Nanobody mutations at the surface of a DUF1653 protein

The surface this nanobody covers, on the DUF1653 domain-containing protein from Candidatus Mycosynbacter amalyticus, is assembled from the N-terminal segment, a pair of strands with their connecting loop, and a short helix. Glutamates lie among its aliphatic and aromatic side chains. The structures here are computed, and each mutation's effect is inferred from how a prediction model rates the interface, with nothing measured.

The target sequence is MKQTGEPPKLPTGPYRHYKGGMYTVTELACHSETLEWLVVYVSYKRKARGLPSVWVRPYEMFVETIEIDGMRQPRFAKINLENN

The starting nanobody is DVQLVESGGGLVNPGGSLRLSCAASGRTSSVKTMGWFRQAPGKEREFVVAITRFGNTIDAVSLEGRFTISRDNAKNTVYLQINSLRPEDTAVYYCASRERYSLKRADELGGYPYWGQGTLVTVSS

Predicted starting complex, target first:
């Protein structure tokens, strides 16, 4: 029998991938076989082209920090449309 | 590497309870899903229960909810609470863990690269 708890917290809305692509995080889903949390997100570029645009990725991979050319940065960064 | 050490096995009476522990050490920041398997004499190793890093669980339906897993991420330890013990629960209980993202089912033995040495649980008749 499977039991699922609360998903990890992740703000919904726009994010920028470290390569510059734009995405909207819509929800978190639990993978029914692995029981891992997946981030559900929509590619702006693919949606604008009428292509299948909904992706999933493991939560910890989505939120991880990566290193490119010695610089640490988030794989996906939340875009705050009205900064404080 | 990840090392797993089980403890808490022993002899118990039918209807009794027992709590097993499994402590992970080494590269524990990469430890993901952890699980318990068991092997009775003359039988193949079978899935008992697993827990993901965020607390989602799955148990074997045949065990009728008598086996409950919990996890303390700060101590890198999982616990197996075994209730209403029966003679058929006599087995060596193994802790296992995954290090990376997997597409394999959480109850699939082949998805676990790291294993402890096991702890014996004996339920007297």

Numbering runs sequentially along each chain, without an antibody scheme. The binder's CDR2 follows the target's N-terminal strand and reaches across to Leu35 and Trp37. CDR1 meets target Glu36 and Glu60, while CDR3 spans the loop at Glu33 and the helix. Each round mutates the reference, meaning the best design so far.

Round 1 makes K32L in CDR1 and I58L in CDR2. Lys32 forms a salt bridge with target Glu60, and Ile58 rests against target Lys2 and Leu35. The pair ranks better and becomes the reference. Leu32 lies against Glu60, Leu58 contacts Met1 and Lys2, and binder Tyr101 gains a hydrogen bond to Glu64. The lysine's salt bridge appears dispensable, though neither mutation can be credited alone.

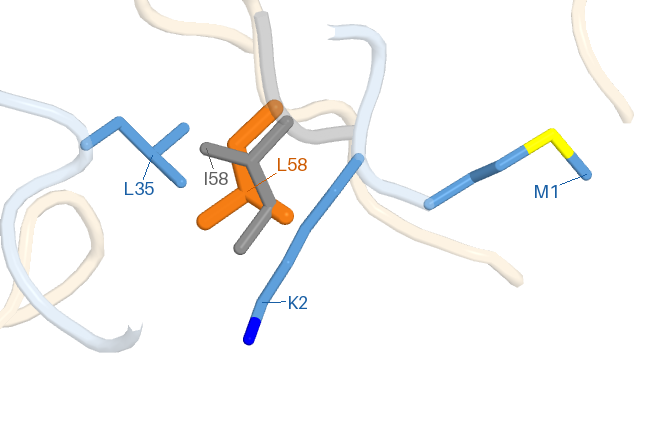
I58L beside target Met1, Lys2 and Leu35, with the old side chain gray, the new one orange and target residues blue. Throughout, dashed lines are the polar contacts of just the one model drawn; the discussion ignores those that don't recur across predictions.

Round 2 combines G55A in CDR2 with R105Q in CDR3. Gly55 grazes target Gln3, while Arg105 forms a salt bridge with target Glu33. This variant ranks far worse, and the model cannot place it confidently. Losing the charge pair could be responsible, as could restricting a loop that relies on glycine's flexibility.

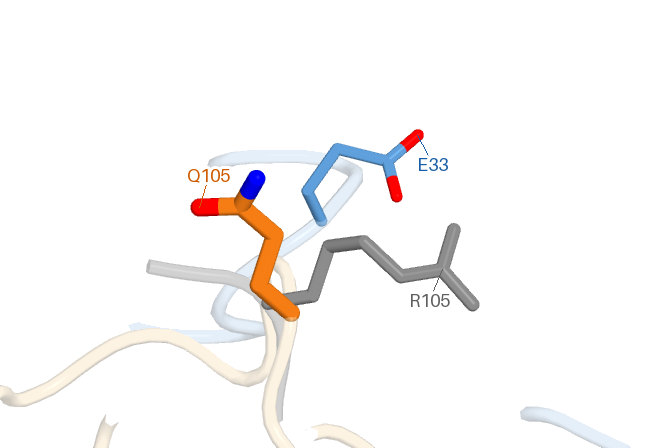
R105Q near target Glu33, with the variant laid onto the earlier design's pose.

Round 3 tries F54G, removing a CDR2 ring that sits against target Pro8, Trp37 and Tyr59. Predicted binding is worse. Glycine makes no persistent contact, which suggests that covering this hydrophobic patch is worth something.

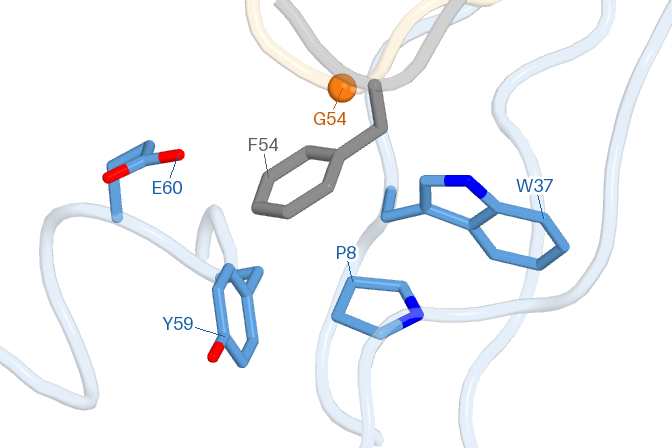
F54G with target Pro8, Trp37, Tyr59 and Glu60.

Round 4 introduces A106I in CDR3, where alanine shares a backbone hydrogen bond with target Glu33. The design ranks far better and is carried forward. Ile106 keeps that bond and adds side-chain contact with target Thr34 and Leu35. The larger hydrophobic group probably fills space that alanine leaves open beside the loop.

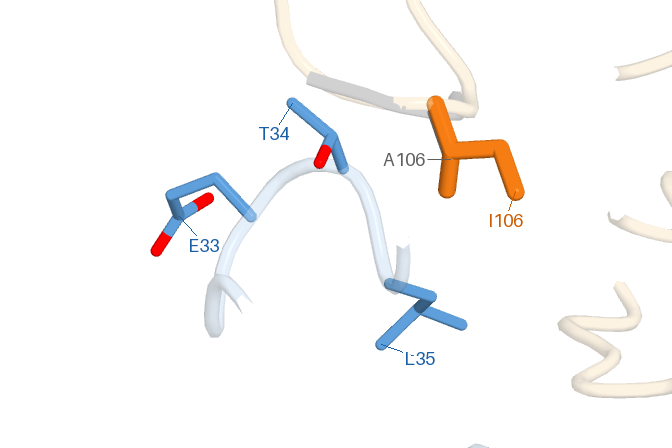
A106I beside target Glu33, Thr34 and Leu35.

Round 5 alters neighbours in CDR3 with Y101M and S102H. Tyr101 lies against target Pro58 and Met61 and hydrogen-bonds to the latter's backbone, while Ser102 only brushes target Thr34. The result ranks far worse. Met101 retains just Pro58, and His102 finds no stable partner. A flexible chain may cover the helix less well than a flat ring, although the histidine could share the blame.

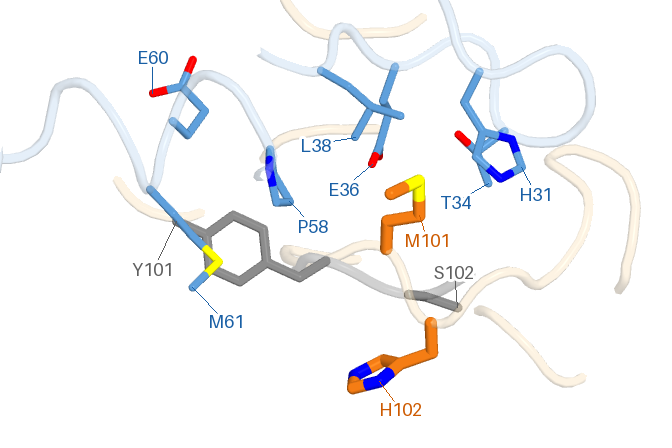
Y101M and S102H with target residues including Thr34, Pro58 and Met61.

Round 6 puts N56F and D59F into CDR2. Asn56 touches target Thr4 and hydrogen-bonds to the backbone of Gly5 and Leu35, and Asp59 bonds to the backbone of target Met1. The variant is predicted to bind far worse, with no reliable docking arrangement. Phenylalanine side chains cannot supply those hydrogen bonds and may be too bulky so close to the target's main chain.

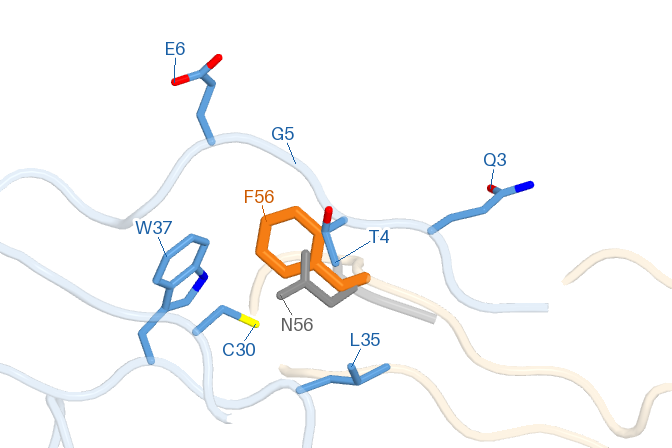
N56F, laid onto the earlier design's pose, among target residues including Thr4, Gly5 and Leu35.

Round 7 makes R98K and L103F in CDR3. Both original residues are marginal at the interface, Arg98 near target Thr34 and Glu36, and Leu103 near His31 and Thr34. The combination ranks better, so both mutations join the reference. Phe103 settles against target His31 and Leu38, Lys98 stays peripheral, and binder Tyr101 regains contact with Glu60. The ring's added reach is a plausible explanation, but it is not tested alone.

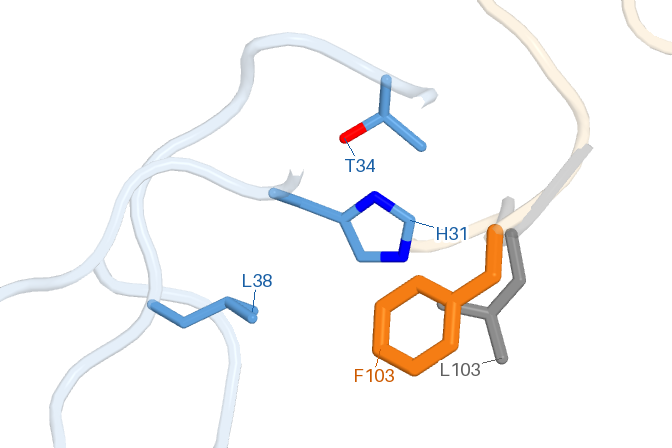
L103F with target His31, Thr34 and Leu38.

Round 8 pairs L32F with the reversion K98R. Leu32 contacts target Glu60, and Lys98 skims target Thr34. This ranks far worse. Phe32 still meets Glu60 and Arg98 has no lasting contact, but binder Tyr101 loses its hydrogen bond to Met61 and Phe103 loses Leu38. The mutations may unsettle CDR3, at a cost that a new salt bridge from binder Arg100 to Glu64 does not repay.

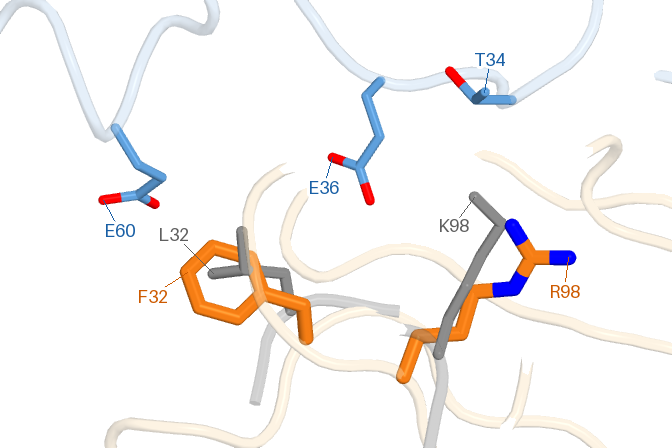
L32F and K98R with target Thr34, Glu36 and Glu60.

Round 9 brings F54R to the ring that covers target Pro8, Trp37 and Tyr59. The design is predicted to bind worse. Arg54 reaches Pro8 and Trp37 but misses Tyr59, and the neighbouring binder Arg53 loses its salt bridge to Glu60. Despite the acidic surroundings, this patch seems to prefer a nonpolar ring to a positive charge.

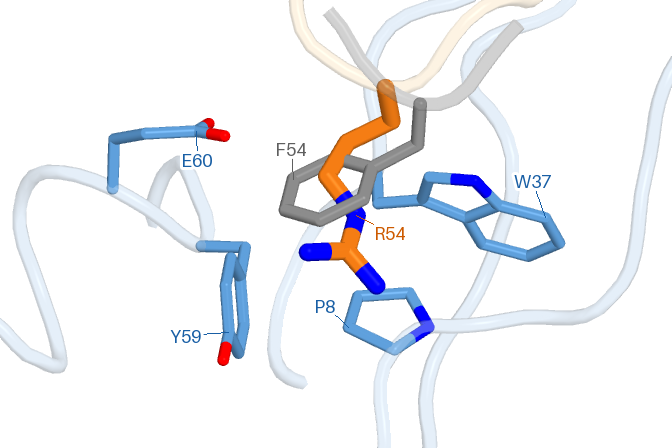
F54R beside target Pro8, Trp37, Tyr59 and Glu60.

Round 10 combines L58M and Y101M. Leu58 touches target Met1 and Lys2, while Tyr101 spans Pro58, Glu60 and Met61 on the target. The variant ranks far below the reference. Met58 keeps only Lys2, Met101 keeps only Met61 without the hydrogen bond, and the binder's Arg53 salt bridge disappears. Y101M is shared with round 5, which points toward loss of the ring without isolating it.

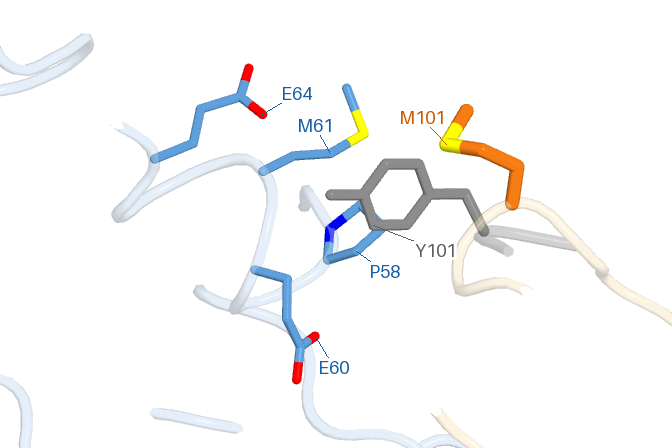
Y101M with target Pro58, Glu60, Met61 and Glu64.

Round 11 makes D59E and Y101F, replacing side chains that hydrogen-bond to the target backbone at Met1 and Met61, respectively. The ranking is essentially unchanged, and the reference stays. Both side-chain bonds go, but Glu59 keeps the main-chain bond to Met1, Phe101 still covers Pro58, Glu60 and Met61, and binder Arg100 pairs with Glu64. At position 101, the ring seems to matter more than the hydroxyl.

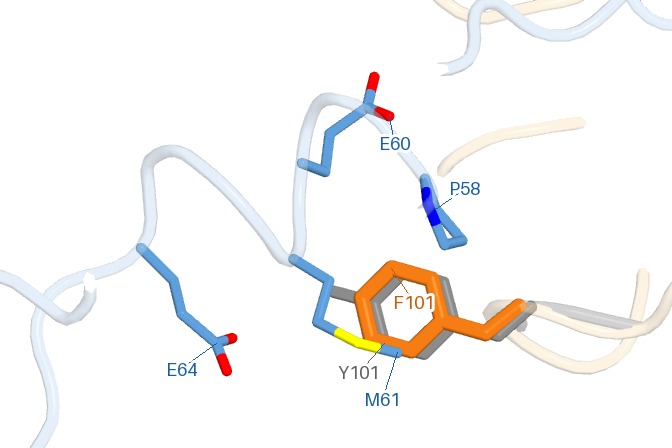
Y101F with target Pro58, Glu60, Met61 and Glu64.

Round 12 applies F54G and F103I, the first at the target's Pro8, Trp37 and Tyr59 patch and the second at His31 and Leu38. It ranks worse. Gly54 and Ile103 make only glancing contact, with target Glu60 and Thr34 respectively. Leaving both patches uncovered probably explains this, though F54G is unfavorable by itself and the isoleucine's share is unclear.

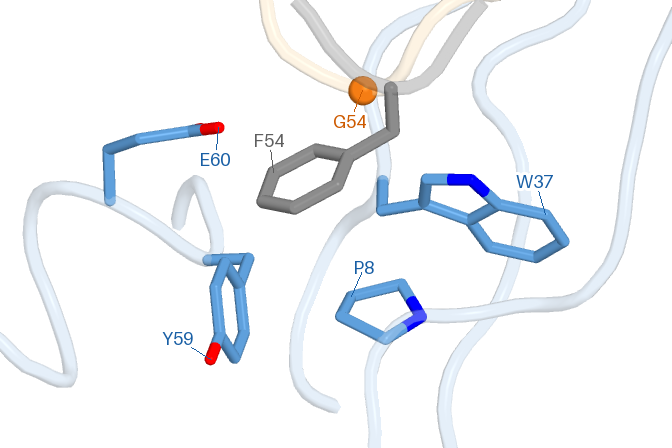
F54G near target Pro8, Trp37, Tyr59 and Glu60.

Round 13 introduces T52W in CDR2 and S102I in CDR3. Thr52 sits against target Leu35 and Glu36, and Ser102 is just within reach of target Thr34. Predicted binding is far worse, and the nanobody's placement becomes uncertain. Tryptophan may be too large for the threonine's space, but an effect of isoleucine on CDR3 cannot be excluded.

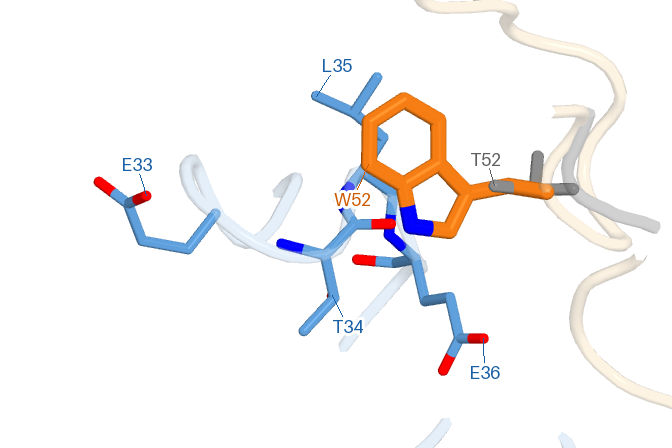
T52W, laid onto the earlier design's pose, beside target Glu33, Thr34, Leu35 and Glu36.

Round 14 tries F54Y with K104R. Phe54 contacts target Pro8, Trp37 and Tyr59, while Lys104 in CDR3 grazes target Thr34. The pair ranks worse. Tyr54 preserves the ring's contacts and adds a hydrogen bond to Glu60, and Arg104 remains marginal, so the contacts do not explain the decline. Stripping water from the hydroxyl might cost more than its bond returns, or the arginine might be responsible.

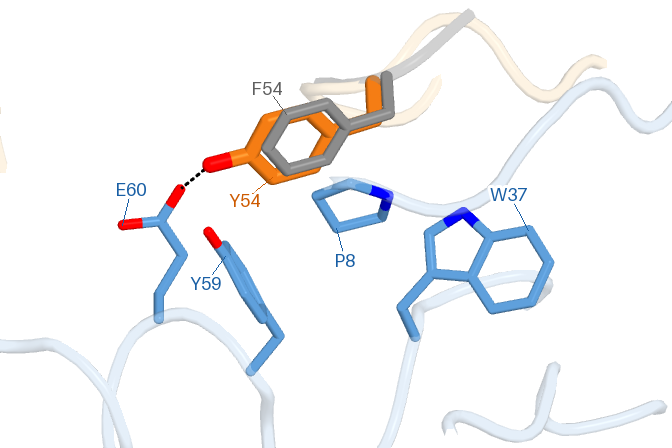
F54Y with target Pro8, Trp37, Tyr59 and Glu60.

Round 15 makes I106M, where isoleucine lies against target Thr34 and Leu35 and bonds through its backbone to Glu33. The variant is predicted to bind worse. Methionine keeps the same partners, but binder Thr52 loses Glu36 and Phe103 loses Leu38. With alanine also ranking below isoleucine, the site appears to favor bulk in a compact, branched shape.

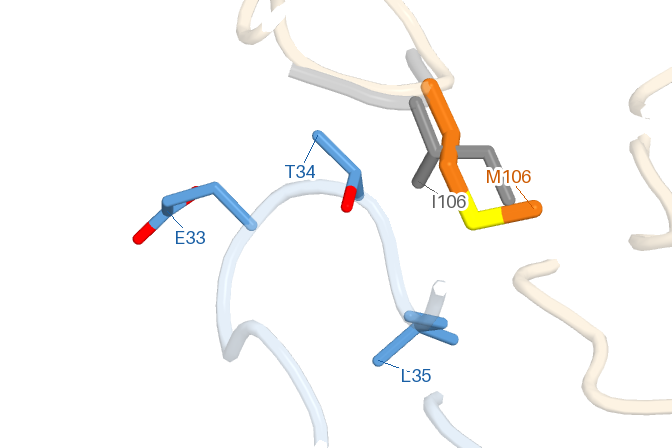
I106M beside target Glu33, Thr34 and Leu35.

Round 16 places T57S and L58K in CDR2. Thr57 shares a backbone hydrogen bond with target Gln3, and Leu58 contacts target Met1 and Lys2. The design ranks about level with the reference and is not adopted. Ser57 keeps the bond and Lys58 still touches Lys2, although its Met1 contact and the binder's Arg53 salt bridge are lost. This stretch probably tolerates the changes because it pairs largely through the main chain.

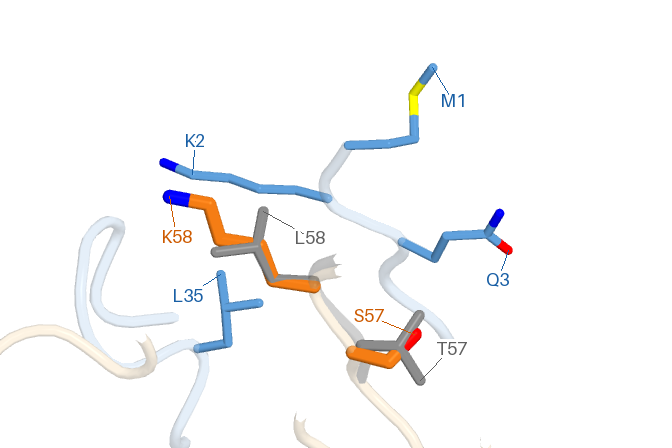
T57S and L58K with target Met1, Lys2, Gln3 and Leu35.

The best design overall is the reference from round 7, carrying K32L, I58L, R98K, L103F and A106I. It ranks far better than the start, and its interface is predicted with confidence.

Its sequence is DVQLVESGGGLVNPGGSLRLSCAASGRTSSVLTMGWFRQAPGKEREFVVAITRFGNTLDAVSLEGRFTISRDNAKNTVYLQINSLRPEDTAVYYCASKERYSFKRIDELGGYPYWGQGTLVTVSS

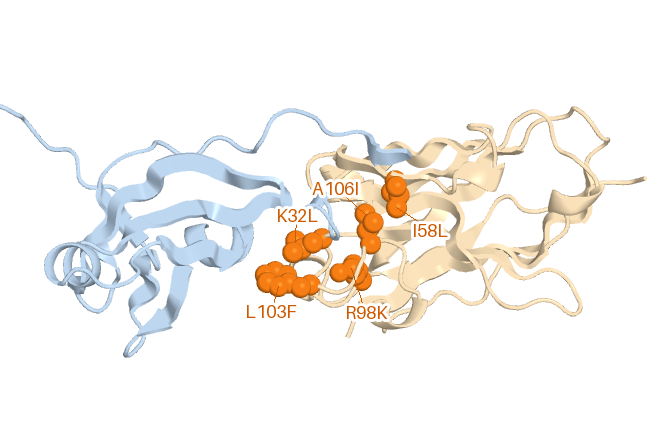
The whole final complex, with the target pale blue, the binder pale orange and side chains that differ from the start as orange spheres.

The predictions favor a binder that fits hydrophobic side chains between this target's glutamates. The clearest preferences, each supported by single mutations, are isoleucine at binder position 106 against target Thr34 and Leu35, and phenylalanine at 54 over Pro8, Trp37 and Tyr59. Paired mutations suggest tyrosine or phenylalanine at 101 against the helix, phenylalanine at 103 beside His31 and Leu38, and leucine at 32 next to Glu60.

Around these, the favored design keeps CDR2 paired with the target's N-terminal backbone, with some latitude in the side chains at 57 to 59. It also retains the binder's small Gly55 and Thr52, the hydrogen-bonding Asn56, and Arg105 opposite target Glu33, though none is tested alone. The predictions argue against removing the aromatic rings, crowding CDR2's small polar positions with large aromatics, or assuming that an extra hydrogen bond or salt bridge will make up for a poorer fit.